# Fitting a nanobody to a helical face of FliT

A helical surface rich in alanine poses an awkward chemical problem. Its methyl groups offer only shallow hydrophobic contact, while the charged residues among them need partners if they are to give up their water. That was the situation at this site on the bacterial flagellar protein FliT. Every structure, ranking and statement about binding here came from computation, with no experiment behind it.

Target sequence: MASGAKLLALYDAILAISQQMREHAQADEWDALVDKELERRQLVAALRTELEIAPSPLNPAEQTQSETTIKAILSLDEETRKLAERWMGELGEKLGSIKTSRRLQNTYLAP

Starting nanobody: QVQLQESGGGLVQAGGSLRLSCAASGNTFRILVMGWYRQAPGKEREFVAAITFNGRAYYADSVKGRFTISRDNAKNTVYLQMNSLKPEDTAVYYCASIDLGYWGQGTQVTVSS

This is the structural model for those sequences.
Amino acid sequence: MASGAKLLALYDAILAISQQMREHAQADEWDALVDKELERRQLVAALRTELEIAPSPLNPAEQTQSETTIKAILSLDEETRKLAERWMGELGEKLGSIKTSRRLQNTYLAP
Amino acid sequence: QVQLQESGGGLVQAGGSLRLSCAASGNTFRILVMGWYRQAPGKEREFVAAITFNGRAYYADSVKGRFTISRDNAKNTVYLQMNSLKPEDTAVYYCASIDLGYWGQGTQVTVSS
């Protein structure tokens, strides 16, 4: 019989990684965030495998704990996604400005 | 690739203690959840304990209060301290990477009455 404790360990590890991802997003450490997302995907794959083999062996207390953990993960993920989208938008504006600067340098400001 | 090597098994009197070790080698920096399982003769392999990369520990009900899982990330080693051992704890104990699905070869623990 699969143990509820194993599932809780996987959920908790996903929460911890999601917290680290939010911290990286807040610090503009996007390469580190991507590395953490890969680790999170590894954990999610393991979780899916466990749930397919033995659907929900959780007692009521464990079920409540898992729901709280899942809600926290989703909240962190929404915050992280918003920060990433904001940064990607700002990057797009900067890339457009860079193209304009290169045209000016190559045409107007050329020696 | 990860290789897991258990040690510390043996014969012990009921009420006694043993400490199992599991050394991980290879590409170990991505092992996020480590654990111990056991299999008694004629029974299915069962979960014993898990520890996350950030040190949170989880236990099967049958071992709570008697067993302690710990982790030394600098040594890539996971430990299982087994106290107050009972004959029912007799099994082959396996170390595992729960998130990656790698298994050790197992170490025998025998608890005599």

Numbering runs sequentially along each chain rather than following an antibody scheme. Each step mutated the template, meaning the best design up to then, and was compared with it.

In the starting model, the nanobody's CDR2 lay along the FliT helix running from Ala5 to Gln20. Framework residues Tyr37 and Phe47 met FliT's Lys6, while CDR1 and CDR3 reached the target's Glu39, Gln42 and Leu43.

## Around FliT's Lys6, Ala9 and Asp12

Step 1 changed isoleucine 98 to leucine in CDR3, and the design ranked lower. Both isomers packed against FliT's Lys6, but the binder's Tyr37 stopped packing on that lysine, and its Arg30 came near the like-charged target Lys36. Moving the side-chain branch may have disturbed the fit around Lys6.

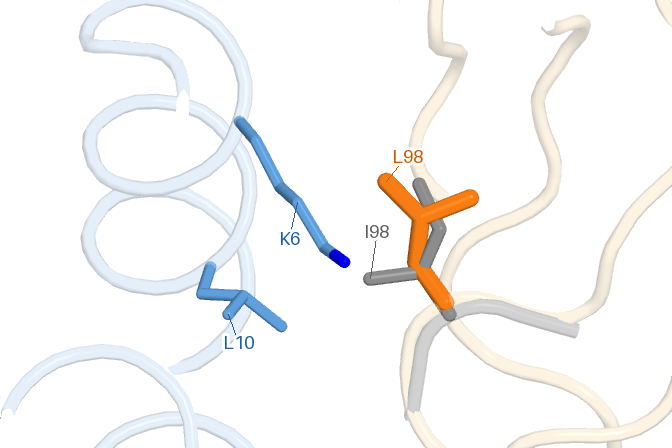
Isoleucine 98 to leucine beside FliT's Lys6 and Leu10, with the old side chain gray, the new one orange and target residues blue. The close-ups each come from a single predicted structure, whose polar contacts are dashed; the description keeps to bonds found in a majority of the models.

Step 2 combined arginine 56 to asparagine with tyrosine 58 to asparagine and also ranked lower. Both asparagines hydrogen-bonded to FliT's Asp12, and Asn58 still covered the target's Ala5, Leu8 and Ala9. However, the Arg56 salt bridge to Asp12 was gone, and the binder's Thr52 and Phe53 lost their packing on FliT's Ala9 and Ala13, respectively. Neutral amides may have been a poor trade for an ion pair.

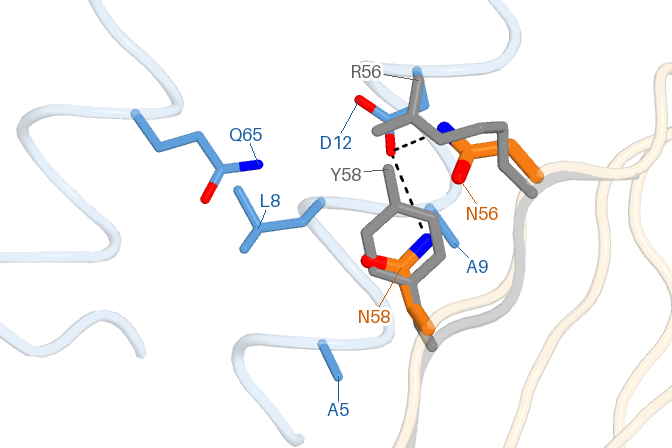
Arginine 56 and tyrosine 58, each changed to asparagine, with FliT's Ala5, Leu8, Ala9 and Asp12.

In step 3, alanine 50 to phenylalanine ranked far lower. Ala50 had only grazed FliT's Ala9, and the variant gave no reliable pose. There was probably too little room for a ring between this CDR2 position and the helix.

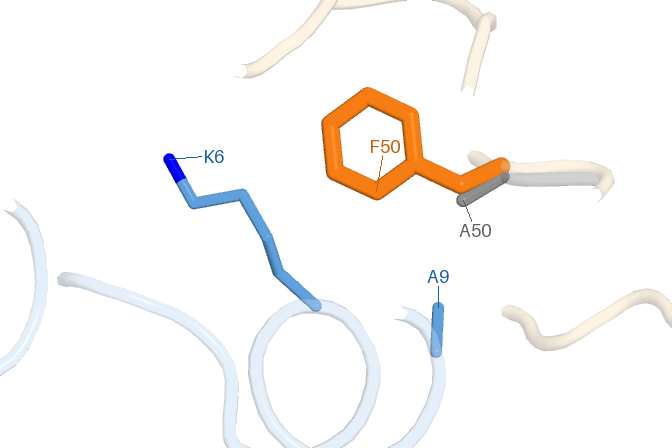
Alanine 50 to phenylalanine, overlaid on the template's pose near FliT's Lys6 and Ala9.

## The CDR2 aromatics and the Gln42 flank

Step 4 paired phenylalanine 53 to serine with tyrosine 59 to leucine, and the ranking fell a long way. Phe53 had covered FliT's Ala13, Ala16, Ile17 and Gln20, whereas Tyr59 only brushed the target's Ala5. With no dependable model to inspect, the loss of the Phe53 ring was the likelier cause, but an unproven one.

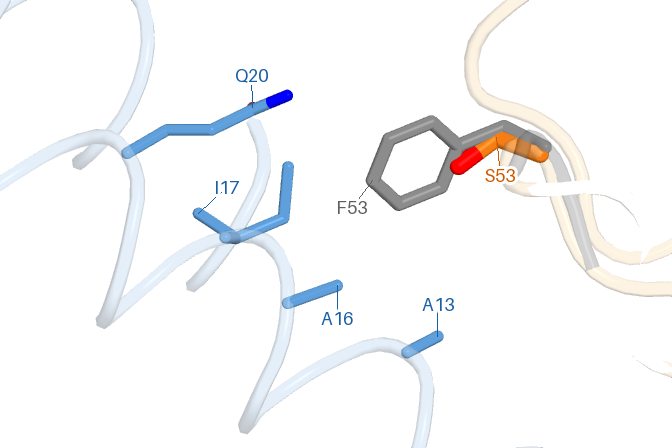
Phenylalanine 53 to serine, overlaid on the template's pose against FliT's Ala13, Ala16, Ile17 and Gln20.

Tyrosine 58 to serine, alone in step 5, ranked far lower. The tyrosine had spanned FliT's Ala5, Leu8, Ala9 and Asp12. Serine kept a hydroxyl but presumably lacked the reach to cover that patch, and the placement of the nanobody became uncertain.

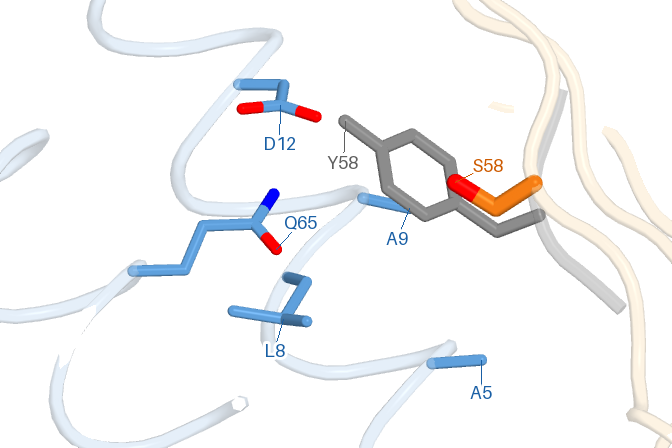
Tyrosine 58 to serine facing FliT's Ala5, Leu8, Ala9 and Asp12.

Step 6 made aspartate 99 to threonine and leucine 100 to tyrosine, for a much lower rank. In the template, Asp99 hydrogen-bonded to FliT's Gln42 and packed on its Leu43, while Leu100 leaned on Gln42. No convincing complex emerged, so either the missing carboxylate or the bulkier neighbor could have been responsible.

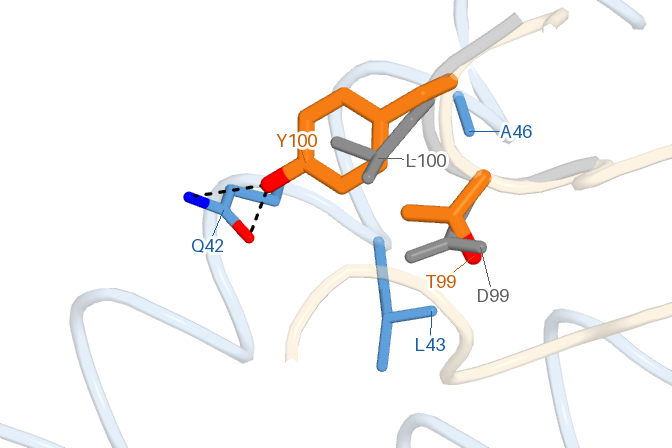
Aspartate 99 to threonine and leucine 100 to tyrosine near FliT's Gln42, Leu43 and Ala46.

Arginine 56 to asparagine returned in step 7, now with tyrosine 58 to methionine, and the pair ranked far lower. Unlike step 2, which differed only at position 58, it yielded no trustworthy pose. Methionine cannot donate the side-chain hydrogen bond that Asn58 had made to FliT's Asp12, which suggested that polarity was useful there.

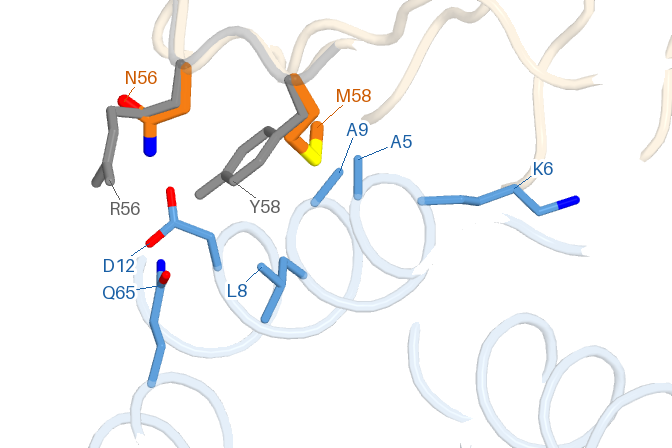
Arginine 56 to asparagine and tyrosine 58 to methionine, overlaid on the template's pose by FliT's Ala5, Leu8, Ala9 and Asp12.

Step 8, phenylalanine 53 to isoleucine plus tyrosine 58 to leucine, landed far below the template. Both rings that had lain along the FliT helix became branched aliphatic groups, and the binding mode was left unresolved. Hydrophobicity alone apparently did not suffice at one or both positions.

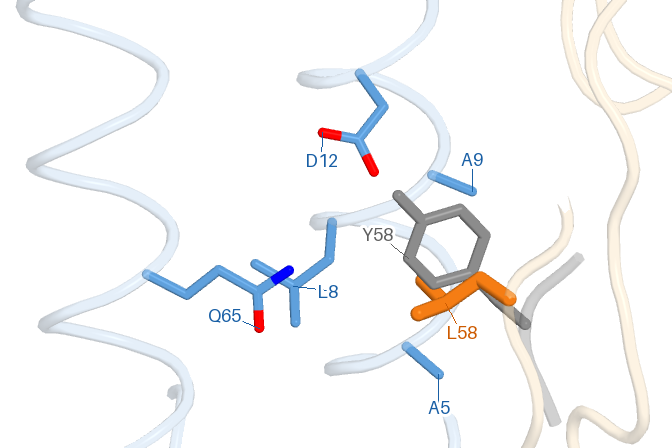
Tyrosine 58 to leucine beside FliT's Ala5, Leu8, Ala9 and Asp12.

With arginine 30 to tyrosine, step 9 ranked far lower and had no credible pose. This CDR1 residue had hydrogen-bonded to FliT's Gln42 through the backbone, so the starting contacts did not explain the drop. A positive charge may have suited the neighborhood of the target's Glu39.

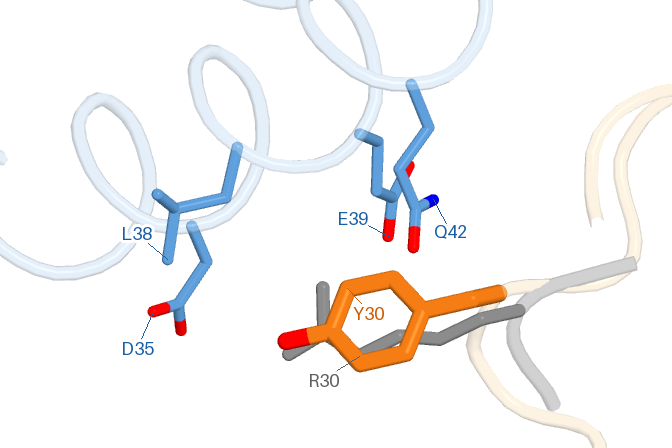
Arginine 30 to tyrosine near FliT's Asp35, Leu38, Glu39 and Gln42.

Step 10 joined phenylalanine 53 to tyrosine with leucine 100 to threonine and ranked much lower. One mutation added a hydroxyl at the largely nonpolar patch around FliT's Ile17, and the other shortened the side chain resting on its Gln42. The model was too uncertain to show which mattered.

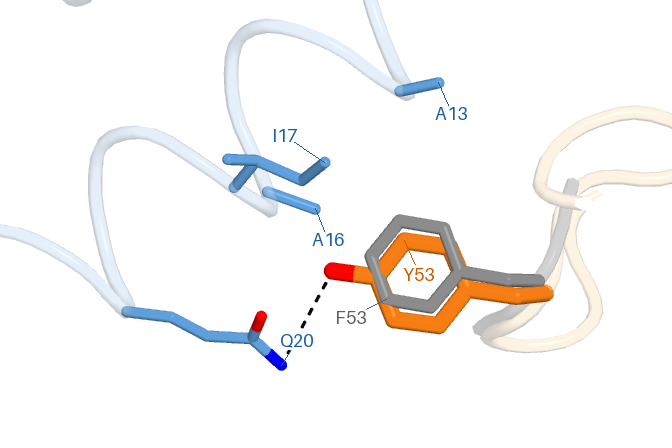
Phenylalanine 53 to tyrosine against FliT's Ala13, Ala16, Ile17 and Gln20.

Aspartate 99 to tyrosine and leucine 100 to isoleucine, in step 11, likewise ranked far lower, without a settled pose. As in step 6, both CDR3 residues touching FliT's Gln42 changed together. The original pair seemed to suit that spot, though neither member was tested alone.

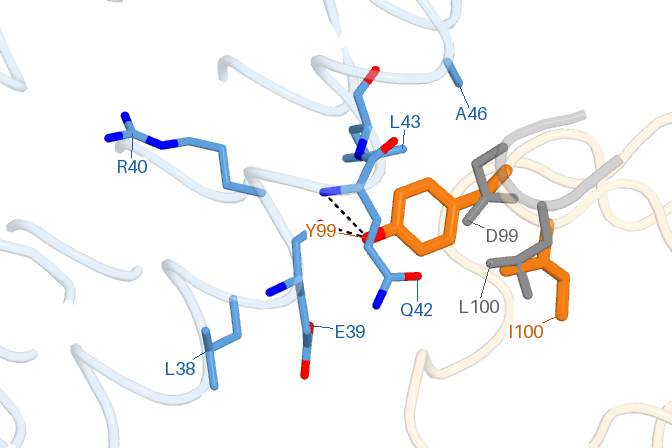
Aspartate 99 to tyrosine and leucine 100 to isoleucine near FliT's Glu39, Gln42, Leu43 and Ala46.

Step 12 introduced threonine 52 to aspartate and phenylalanine 53 to tyrosine, and the rank dropped sharply. Thr52 had packed on FliT's Ala9 and Ala13, so an aspartate there would have faced methyl groups and sat near the like-charged target Asp12. That was a plausible cost, but the pose was unreliable and Tyr53 could have contributed.

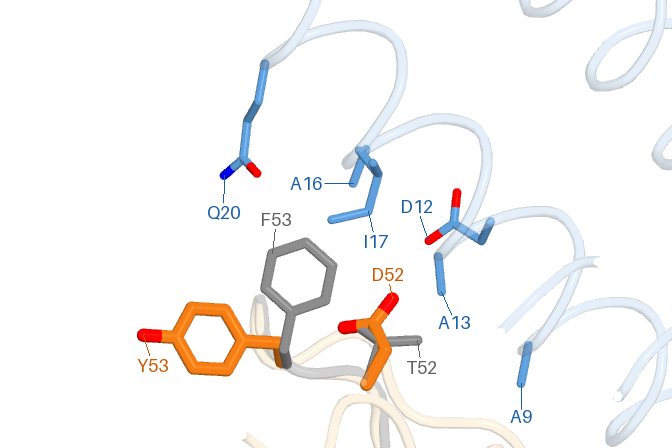
Threonine 52 to aspartate and phenylalanine 53 to tyrosine, overlaid on the template's pose along FliT's Ala9, Asp12, Ala13 and Ile17.

## Binder positions 58 and 98 and their neighbors

Step 13 changed tyrosine 58 to histidine, which ranked higher and became the template. Histidine kept the packing on FliT's Ala5, Leu8 and Ala9 and hydrogen-bonded to its Asp12, where tyrosine had merely packed. Covering the patch while satisfying the carboxylate probably explained the gain; Asn58 had done both too, but without Arg56 beside it. The binder's Arg30 again approached FliT's Lys36, so that proximity did not by itself prevent improvement.

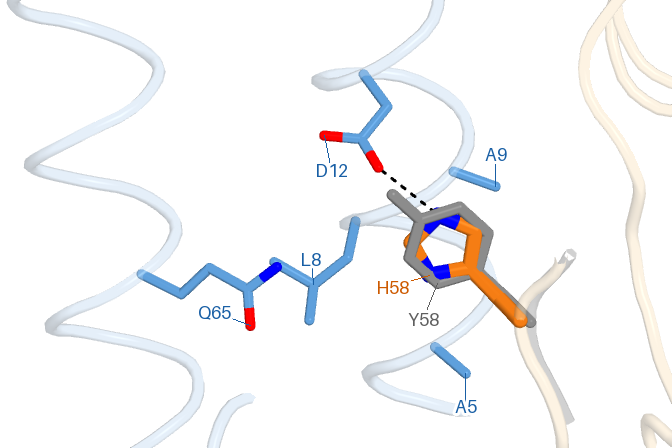
Tyrosine 58 to histidine with FliT's Ala5, Leu8, Ala9 and Asp12.

Histidine 58 to arginine and isoleucine 98 to phenylalanine ranked higher still in step 14, and both were carried forward. Arg58 retained the packing on FliT's Ala5, Leu8 and Ala9, formed a salt bridge with its Asp12 and hydrogen-bonded to its Gln65. Phe98 stayed on the target's Lys6 but lacked a contact with Leu10 that Ile98 had made in the template. The binder's Thr52 shifted from FliT's Ala9 to Asp12, and Asp99 left the target's Leu43. Arginine's new polar contacts were an appealing explanation, though the mutations were not separated.

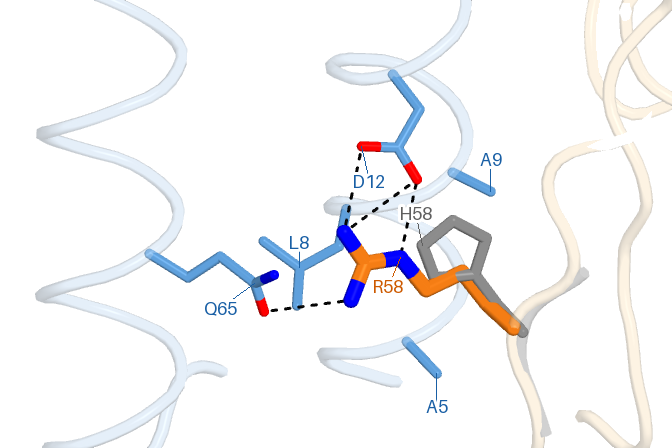
Histidine 58 to arginine among FliT's Ala5, Leu8, Ala9, Asp12 and Gln65.

Step 15 tried arginine 56 to histidine with phenylalanine 98 to glutamine and ranked far lower, with no believable complex. Histidine, shorter and mostly neutral, was unlikely to preserve the salt bridge to FliT's Asp12, and glutamine offered less nonpolar surface to its Lys6. Either could have hurt.

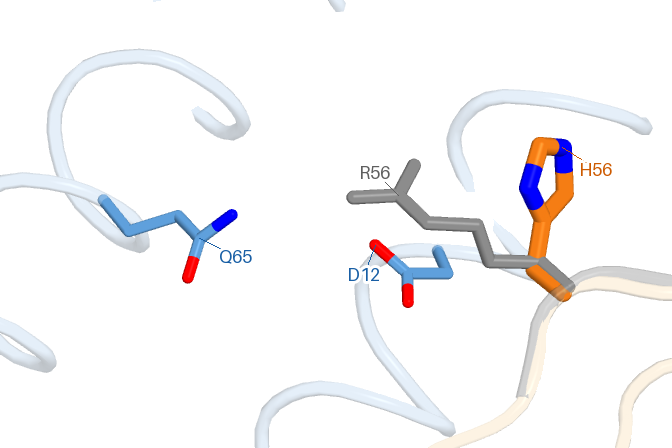
Arginine 56 to histidine, overlaid on the template's pose near FliT's Asp12 and Gln65.

Alanine 50 to lysine with phenylalanine 98 to glutamate put step 16 far below the template. Glutamate might have paired with FliT's Lys6, but no firm pose supported that idea. Lys50 may have crowded the target's Ala9, as suspected for Phe50, and the ring packing at position 98 was also removed.

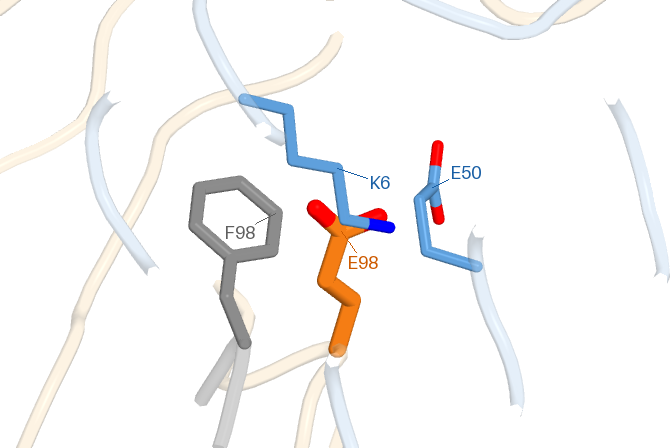
Phenylalanine 98 to glutamate, overlaid on the template's pose with FliT's Lys6 and Glu50.

## CDR2 over FliT's Ala13 and Ala16

In step 17, threonine 52 to glutamine ranked much lower and could not be placed with confidence. Thr52 had nestled against FliT's Asp12 and Ala13, where a longer polar side chain probably did not fit.

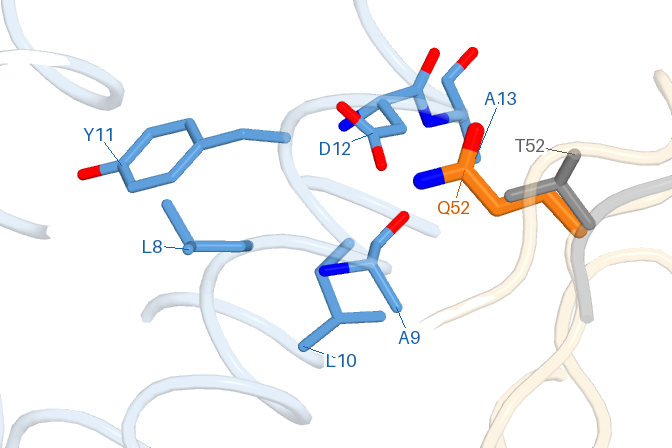
Threonine 52 to glutamine, overlaid on the template's pose by FliT's Ala9, Asp12 and Ala13.

Step 18 combined phenylalanine 29 to lysine with threonine 52 to valine, ranked higher and gave a new template carrying both. Position 29 barely reached FliT's Gln42 before or after. Val52 kept the packing on the target's Ala13 and no longer packed on its Asp12. Valine resembles threonine with a methyl replacing the hydroxyl, which plausibly suited an alanine surface, although Lys29 may also have helped.

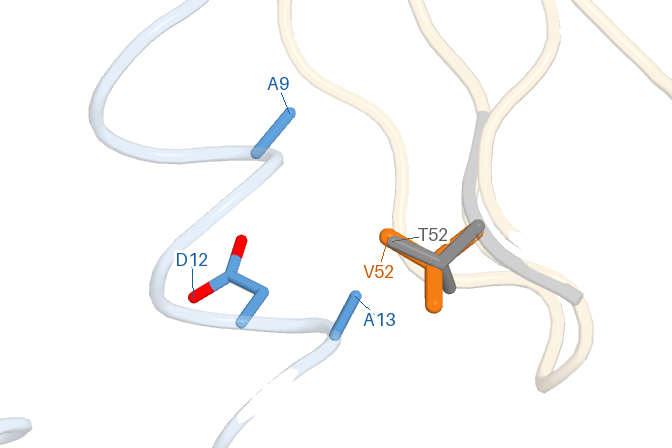
Threonine 52 to valine near FliT's Ala9, Asp12 and Ala13.

Phenylalanine 53 to leucine, in step 19, ranked far lower. Phe53 had packed on FliT's Ala16, Ile17 and Gln20, whereas leucine held no consistent contact. The binder's Asn54 moved onto the target's Ala16 and Val52 onto its Asp12, while Arg30 lost a salt bridge it had by then formed with FliT's Glu39 and moved away from Lys36. This single mutation suggested that the flat ring helped seat the whole nanobody.

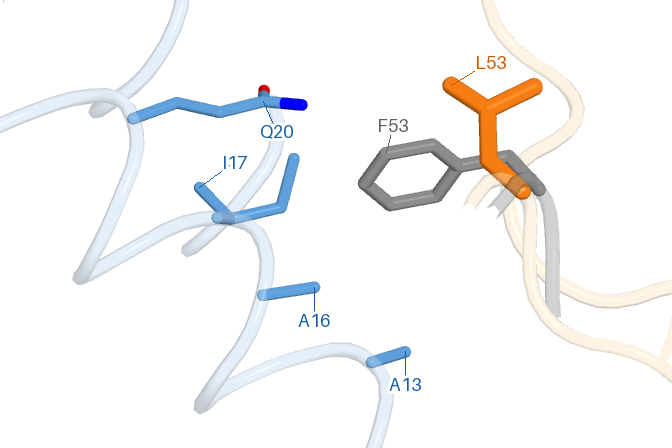
Phenylalanine 53 to leucine opposite FliT's Ala13, Ala16, Ile17 and Gln20.

## What this face of FliT wants

The best design came from step 18 and carried Lys29, Val52, Arg58 and Phe98. It ranked far higher than the start, with a confidently predicted interface.

Final nanobody: QVQLQESGGGLVQAGGSLRLSCAASGNTKRILVMGWYRQAPGKEREFVAAIVFNGRARYADSVKGRFTISRDNAKNTVYLQMNSLKPEDTAVYYCASFDLGYWGQGTQVTVSS

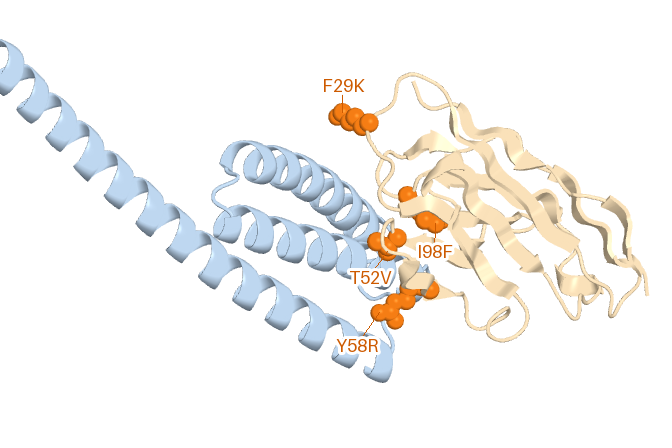
The final complex, with FliT pale blue, the nanobody pale orange and side chains that differ from the start as orange spheres.

The predictions favored a CDR2 that combined close packing with partners for FliT's Asp12. That meant arginine at binder position 56 and, at 58, a side chain able to cover the target's Ala5, Leu8 and Ala9 while donating a hydrogen bond, as histidine and arginine did. They also favored phenylalanine at 53, alanine at 50 and a compact residue such as valine at 52.

Around FliT's Lys6, the best model used the binder's Tyr37, Phe47 and a hydrophobic Phe98. On the other helix, the binder's Arg30 paired with the target's Glu39, Leu32 packed on Glu39 and Leu43, and Asp99 and Leu100 held Gln42. Tyr37, Phe47 and Leu32 were never varied.

The predictions argued against bulk at binder position 50, a long polar side chain at 52, leucine at 53 or 98, serine at 58 and tyrosine at 30. Less certainly, because those mutations came in pairs, they disfavored an acid at 52, purely nonpolar residues at 58, polar ones at 98, and replacing Arg56 or the Asp99 and Leu100 pair.